The target was a chemotaxis signal transduction protein from Pseudomonadota.

Target sequence: MTQEIEVLTFDLQDETFALEASIVREIMDMPIVTIVPTASKLVGGVINFRGKVIPLANLHVAFGMEAGPLTIDSRTVVIELDIDGVASFIGLRTDRVNEVTTLDLCRSEPPPSVGMRWRSEYVKCVVKQGGEFIVLPDLQNIFSIHSETTGGSLKAVA

Starting nanobody, numbered sequentially along the chain: EVQLVESGGGLVQAGGSLRLSCAASGFTSDFYRMGWYRQAPGKQRVVVASISNGGRTNYPDSVKGRFTISRDNAKNTVYLQMNSLKPEDTAVYYCAKLEIGSSGPRRHWGQGTQVTVSS

Modelled complex:
Amino acid sequence: MTQEIEVLTFDLQDETFALEASIVREIMDMPIVTIVPTASKLVGGVINFRGKVIPLANLHVAFGMEAGPLTIDSRTVVIELDIDGVASFIGLRTDRVNEVTTLDLCRSEPPPSVGMRWRSEYVKCVVKQGGEFIVLPDLQNIFSIHSETTGGSLKAVA
Amino acid sequence: EVQLVESGGGLVQAGGSLRLSCAASGFTSDFYRMGWYRQAPGKQRVVVASISNGGRTNYPDSVKGRFTISRDNAKNTVYLQMNSLKPEDTAVYYCAKLEIGSSGPRRHWGQGTQVTVSS
């Protein structure tokens, strides 16, 4: 019980995910999205963040989910990731942002193989907390692997 | 600007109880985690209780079952009920708030309140 991390939790459809709080730069209402016709489905558009043009990612694609229409609960979570040695801002479309809390990584489990439609390399671990499972995605791997295998790119569009 | 003001500290005998209060003011995000930390002389500041904006609480084993964090949203106040106090609980207790809003994560601290538990 020695490794707790501070996280922001959010939902994609009925699944709860977590991000380390330290990489979150802003939680904003869904902005105007500019569609990029040649971009990958994971990163199909761009948004304006503080005067900068940054990619908007739909993590539903990485996890084999349908994104559905935007609702009043939809939020963009802007994060900063170091991809291939370059710090990049990325907007993550979410269906709902829930709370800032801690996860006890000593209570993590490997992702279950039964009933999961996701590639295990996209998930760092699953933590059971408060009667539910919270998925900690491997965002570095998702954006690097998806870009390499699908031809999508997260390079800055500024 | 967020301001955090602690109260309720004092001198108490071992086995006794104290209730700390932390009044928060200023414009804040809906996405936050509030907590109580303590720092004994010569030691690092460590968390002893936290509560998320969703109401989820967390405690280290050293105080679990003895300390309870709660909050009153109408008063923008969090409380720490400390029961069965021990001399090793002697420390300065700080209220803290981690919030995520329009400028990334920001952590705010109160000035602290002294808790002294005599044997």

All structures and binding changes described here were predicted computationally, and none was confirmed by measurement.

The first variant made the substitution Arg107→Ser in the binder's CDR3, where the arginine had formed a salt bridge with target Glu6. The prediction classed it as affinity-reducing, and the starting design remained the parent. No reliable pose emerged, but losing the charge pair was the likely cost.

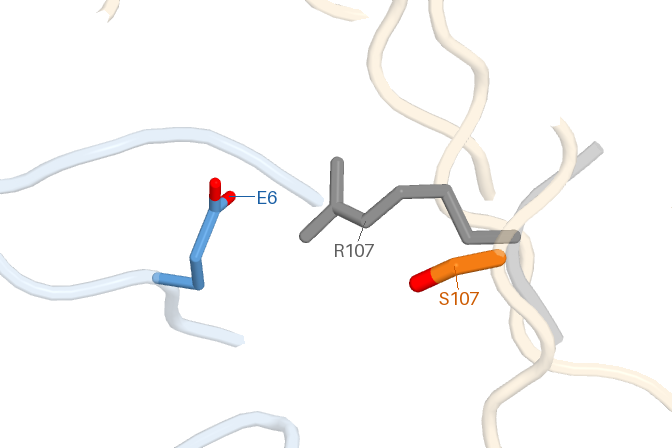
Arg107→Ser beside target Glu6, with the old side chain in gray, the new one in orange and target residues in blue. Here and below, any dashes link polar atoms that lie close in one sampled model; the text follows the consensus of the predictions, so the two can differ.

Ser52→Glu changed a CDR2 serine that hydrogen-bonded to target Glu99 and lay against Thr101. Assessed against the target, it showed a large predicted loss in affinity. The variant could not be placed with confidence. A longer, acidic side chain probably both crowded the site and repelled Glu99.

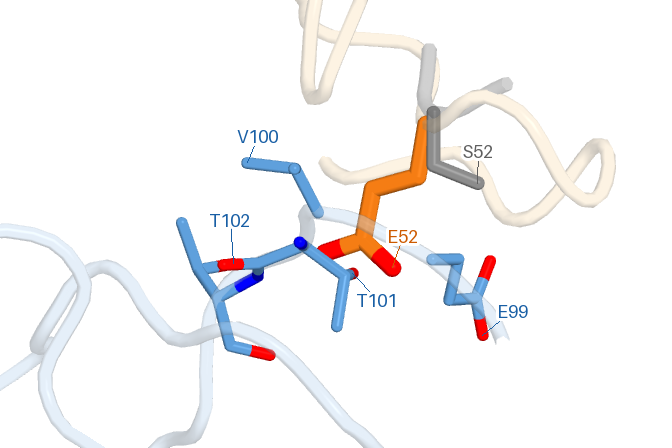
Ser52→Glu laid onto the parent's pose, with target Glu99, Val100, Thr101 and Thr102.

Gly101→Ala and Ser102→Val came together in CDR3. The glycine had grazed target Arg25, Glu26 and Ile27, while the serine's backbone hydrogen-bonded to target Arg50. With this pair included, the binder was expected to fall far short of the parent. Its pose was uncertain. Added bulk may have kept the loop from lying close, though neither substitution could be singled out.

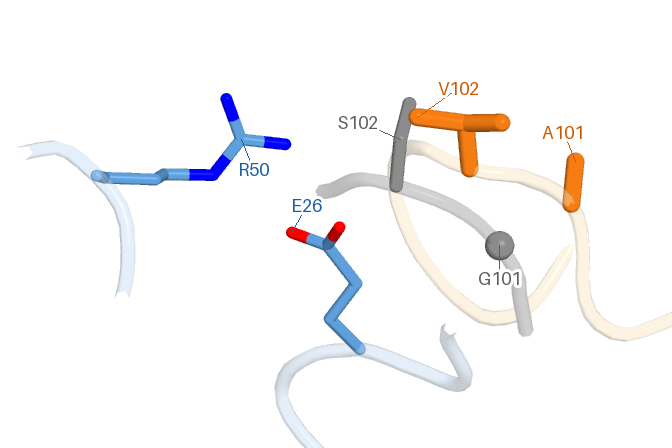
Gly101→Ala and Ser102→Val near target Glu26 and Arg50.

Gly101→Thr and Ser102→Ala altered the same two residues, beside target residues 25–27 and Arg50. This variant was predicted to engage the target much less strongly than the parent did. Again there was no dependable pose. Both pairs removed Gly101 and the Ser102 hydroxyl, so either loss could have mattered.

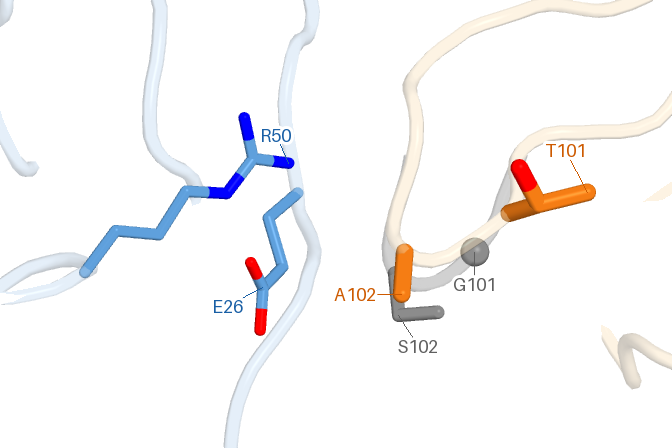
Gly101→Thr and Ser102→Ala near target Glu26 and Arg50.

Arg56→Gly removed a CDR2 side chain that formed salt bridges with target Glu99 and Glu132. There was reason to expect much weaker binding. No new contacts could be trusted, but glycine would leave this acidic patch without its positive partner and might also loosen the loop.

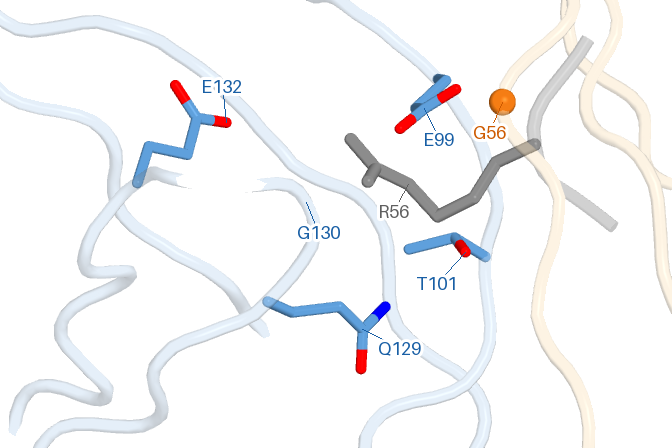
Arg56→Gly with target Glu99, Glu132 and their neighbors.

Gly55→Arg in CDR2 was paired with Gly104→Ser in CDR3. Gly55 had only brushed target Glu99, and Gly104 shared a backbone hydrogen bond with target Arg25. The computed classification was strongly affinity-reducing. The binding geometry was unresolved. Glycine permits backbone angles that other residues resist, so either loop may have been strained.

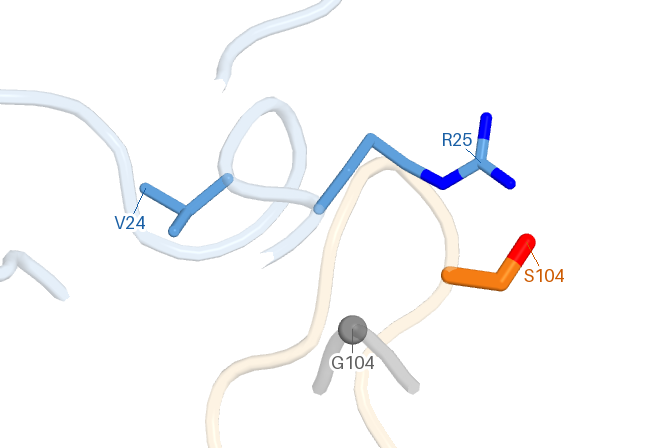
Gly104→Ser laid onto the parent's pose, with target Val24 and Arg25.

Gly54→Leu added a side chain at a CDR2 position that had made only glancing contact with target Glu99. The result was a large predicted gain in affinity, and this variant became the parent. Leu54 rested against target Asn98 and Glu99. It probably helped by covering surface that glycine left exposed, since even polar residues offer aliphatic carbons to pack against.

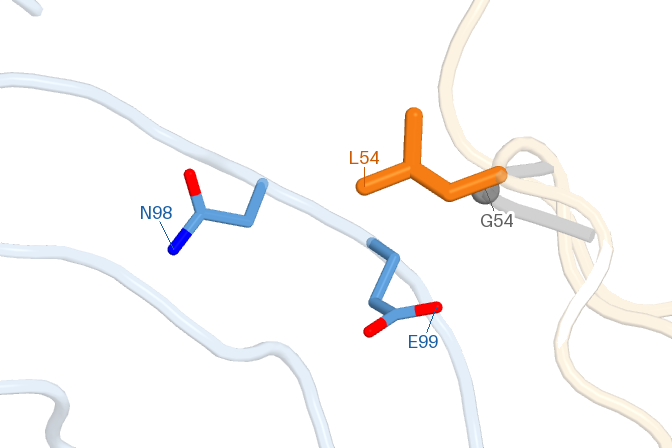
Gly54→Leu beside target Asn98 and Glu99.

Ser52→His and Leu98→Ala replaced the serine hydrogen-bonded to target Glu99 and a CDR3 leucine lying against target Glu6 and Val100. A binder carrying both was expected to underperform the parent by a wide margin. No convincing pose was found. Histidine, like glutamate before it, may have been too large for position 52, but lost leucine packing could also have contributed.

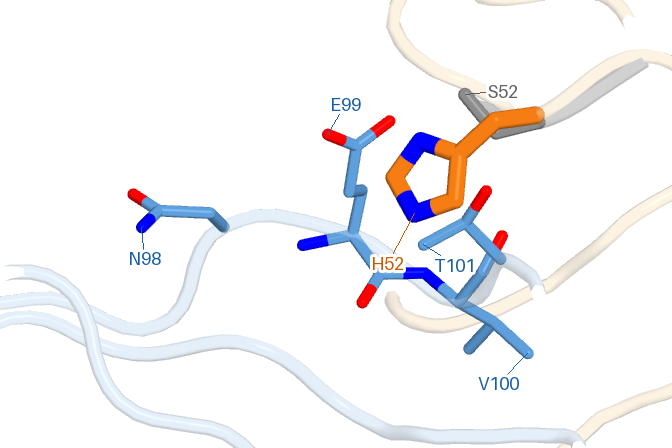
Ser52→His laid onto the parent's pose, with target Asn98, Glu99, Val100 and Thr101.

Arg33→Ser in CDR1 came with Pro105→Arg in CDR3. Arg33 had formed a salt bridge with target Glu6 and contacted Val100, Thr101 and Thr102, while Pro105 sat against target Ser22. The variant was predicted to engage the target more strongly than the parent, and both substitutions were carried forward alongside Leu54.

Ser33 kept only the Val100 contact. Arg105 hydrogen-bonded to the backbone of target Ala21, Ser22 and Val24, and its main chain paired with that of target Arg25 despite their like charges. Binder Ser102 gained a backbone bond to target Ile27, while Gly104 lost its bond to Arg25 and Ile100 its contact with Ala21. The new hydrogen bonds plausibly outweighed the losses, although neither substitution was tested alone.

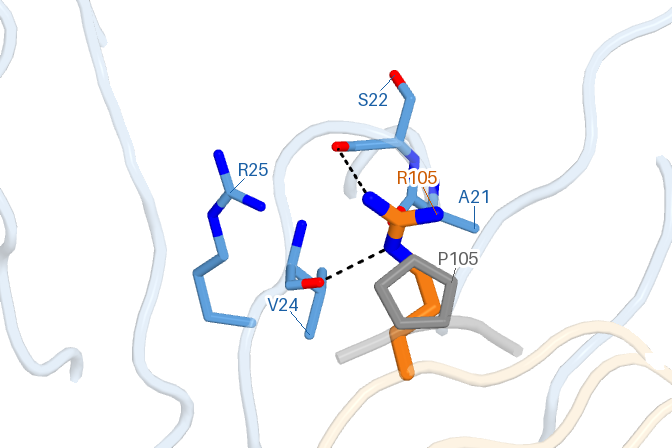
Pro105→Arg with target Ala21, Ser22, Val24 and Arg25.

Tyr32→Phe and Leu98→Tyr changed a CDR1 tyrosine that just reached target Val100 and the leucine against target Glu6 and Val100. There was reason to expect weaker binding from the pair. Phe32 stayed marginal and Tyr98 added contact with target Ala21, but binder Arg105 lost its backbone bond to target Arg25. The larger residue at 98 may have nudged CDR3, or the Tyr32 hydroxyl may have been missed.

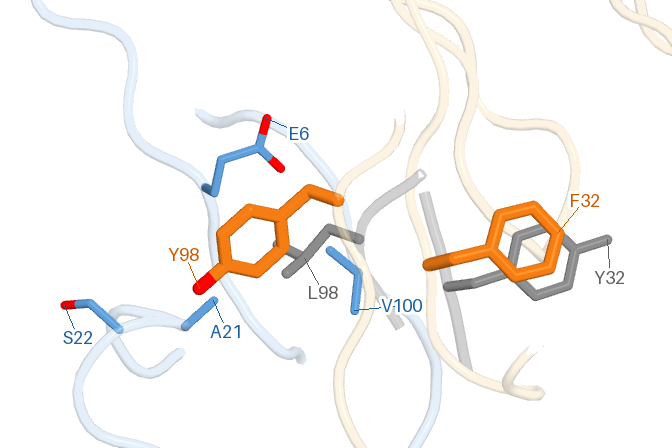
Tyr32→Phe and Leu98→Tyr with target Glu6, Ala21, Ser22 and Val100.

Asp30→Arg reversed the charge of a CDR1 residue with no consistent target contact. The prediction classed it as strongly affinity-reducing. There was no reliable pose, and the parent's contacts did not explain the loss.

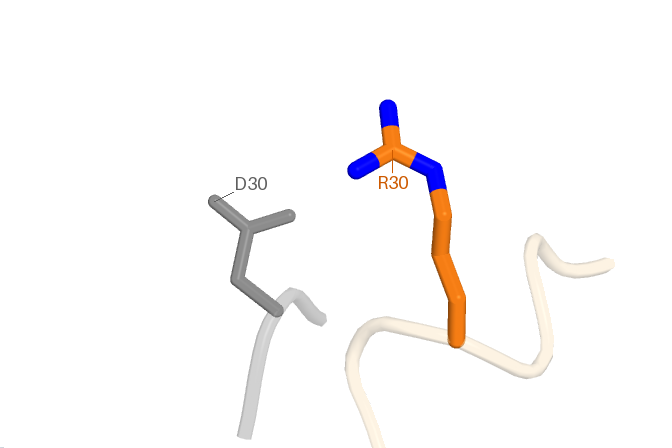
Asp30→Arg laid onto the parent's pose, with no target residue close enough to draw.

Gly104→Asn changed a CDR3 glycine that by now only skimmed target Arg25, Glu26 and Arg50. Against the target, it gave a large computed loss in affinity. The pose shifted, leaving Asn104 in faint contact with target Glu148. Binder Gly101 and Ser102 lost their backbone bonds to target Ile27, and Arg105 its bond to target Ala21. The glycine probably allowed a loop shape that supported those bonds, consistent with the earlier variant containing Ser104.

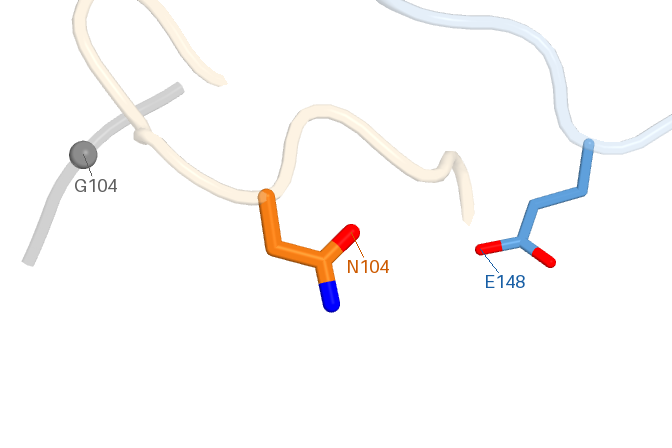
Gly104→Asn near target Glu148, with the parent laid onto the new pose.

Arg106→Gln neutralized a CDR3 residue that had no lasting contact with the target. With it included, the binder was expected to track the parent closely, and it was not carried forward. Gln106 likewise found no steady partner, which suggested that this side chain contributed little.

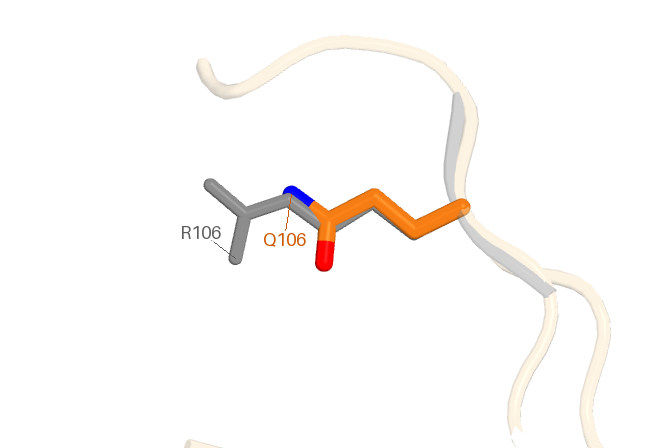
Arg106→Gln, with no target residue close enough to draw.

Asn53→Gln was combined with Gly101→Thr. In CDR2, Asn53 had hydrogen-bonded to the backbone of target Asn98 and Val100 and leaned on Glu99, while Gly101 paired with the backbone of target Ile27. The variant was predicted to engage the target far less strongly than the parent did. Gln53 held no stable contact, and Thr101 only grazed target Glu26 and Ile27. Hydrogen bonds from binder Asn58, Ser102 and Arg105 to target Thr101, Ile27 and Ser22, respectively, also disappeared. A longer amide may have overshot its partners, or branched threonine may have disturbed CDR3.

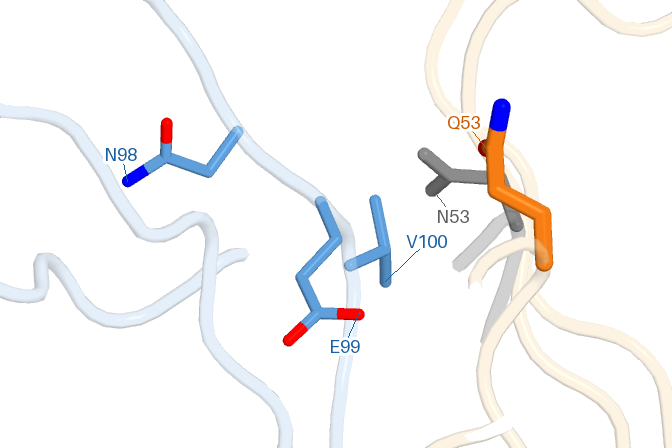
Asn53→Gln with target Asn98, Glu99 and Val100.

Leu54→Phe and Arg56→Lys replaced the leucine against target Asn98 and Glu99 and the arginine that paired with Glu99 and touched target Gln129. There was reason to expect much weaker binding. Lys56 formed salt bridges with target Glu99 and Glu132, but Phe54 contacted only Glu99, and binder Asn53 lost its hydrogen bonds and packing. Binder Val47 met target Glu4, and binder Asp61 came near the like charge of target Asp104. Dislodging Asn53 was a likely cost, whichever substitution caused it.

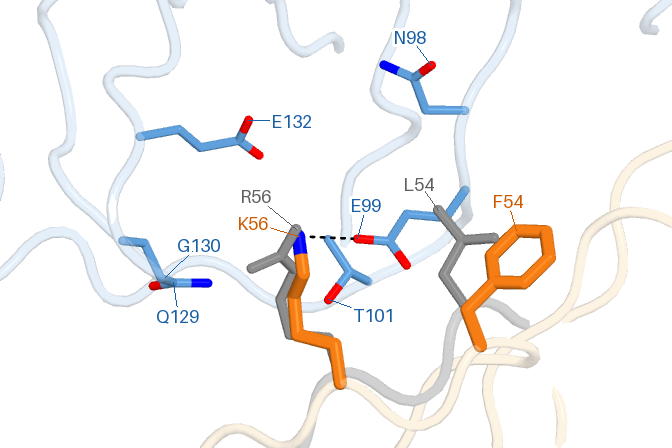
Leu54→Phe and Arg56→Lys with target Asn98, Glu99, Gln129, Glu132 and their neighbors.

Ile100→Tyr enlarged the CDR3 residue seated on target Val24, Ile27 and Val100. The prediction classed it as roughly affinity-neutral, and the parent was kept. Tyr100 retained that packing and hydrogen-bonded to the backbone of target Ala21, but binder Gly101 and Ser102 lost their backbone bonds to Ile27. The gain and losses apparently offset each other.

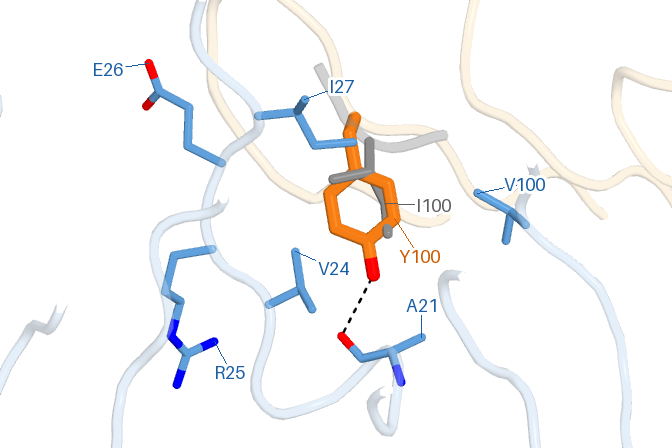
Ile100→Tyr with target Ala21, Val24, Ile27, Val100 and their neighbors.

Phe31→Ile was paired with Arg106→Gln. The CDR1 phenylalanine had lain against target Ile27, Val97 and Asn98, whereas Arg106 had no regular partner. The variant showed a large predicted loss in affinity. The binder shifted, with Ile31 scarcely reaching target Val53, Gln106 resting on target Ile145 and Ser102 losing its bond to Ile27. Because Arg106→Gln alone had changed little, removing the aromatic ring was the likelier cause.

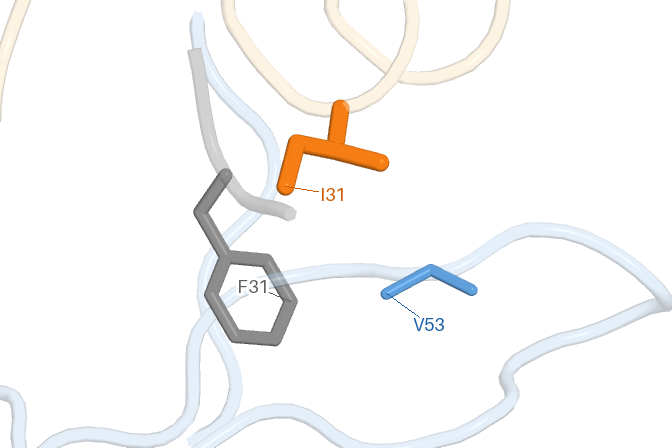
Phe31→Ile near target Val53, with the parent laid onto the new pose.

Tyr32→Ile replaced the CDR1 tyrosine that lightly touched target Val100. With this substitution, the binder was expected to perform far below the parent. It adopted a different pose, in which Ile32 made no consistent target contact. So small a lost contact did not explain the result, and the tyrosine may instead have supported the binder's own loops.

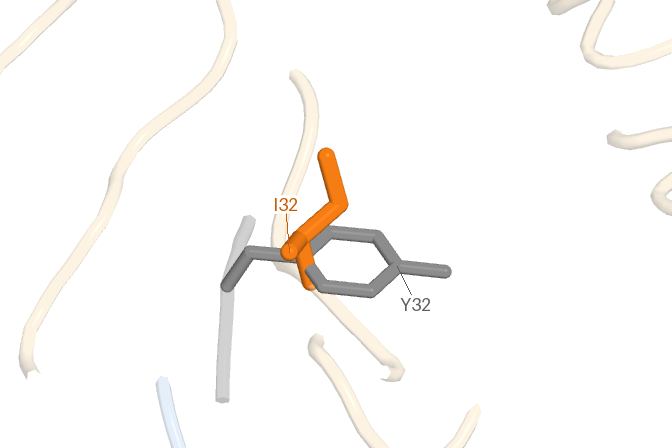
Tyr32→Ile, with the parent laid onto the new pose and no target residue close enough to draw.

The best design overall carried Arg33→Ser, Gly54→Leu and Pro105→Arg. It was predicted to bind far better than the starting nanobody, with a confidently modelled interface.

Final sequence: EVQLVESGGGLVQAGGSLRLSCAASGFTSDFYSMGWYRQAPGKQRVVVASISNLGRTNYPDSVKGRFTISRDNAKNTVYLQMNSLKPEDTAVYYCAKLEIGSSGRRRHWGQGTQVTVSS

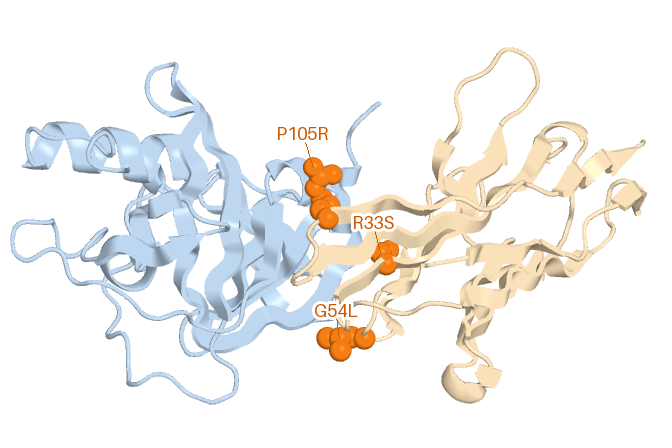
The final complex, with the target in pale blue, the binder in pale orange and side chains that differ from the start as orange spheres.

The predictions favored a CDR2 fitted closely to the target strand from Asn98 to Thr102. On the binder, that meant a small hydrogen-bonding serine at 52, asparagine at 53 to reach the target backbone, leucine at 54 for packing and arginine at 56 opposite target Glu99. They also favored an aromatic residue at binder position 31 and a bulky one, isoleucine or tyrosine, at 100, both near target Ile27. In CDR3, the preferred design paired Arg107 with target Glu6 and used Arg105, introduced together with Ser33, to bond to the target backbone from Ala21 to Arg25.

The predictions disfavored enlarging binder Ser52 or removing the charge at 56 or 107. Every variant that replaced Gly101 or Gly104 was expected to bind much more weakly, although only Gly104 was changed alone. Sparse contact did not mark a position as free to change: Gly54 rewarded a leucine and Arg106 tolerated glutamine, but the predictions favored keeping Asp30 and Tyr32.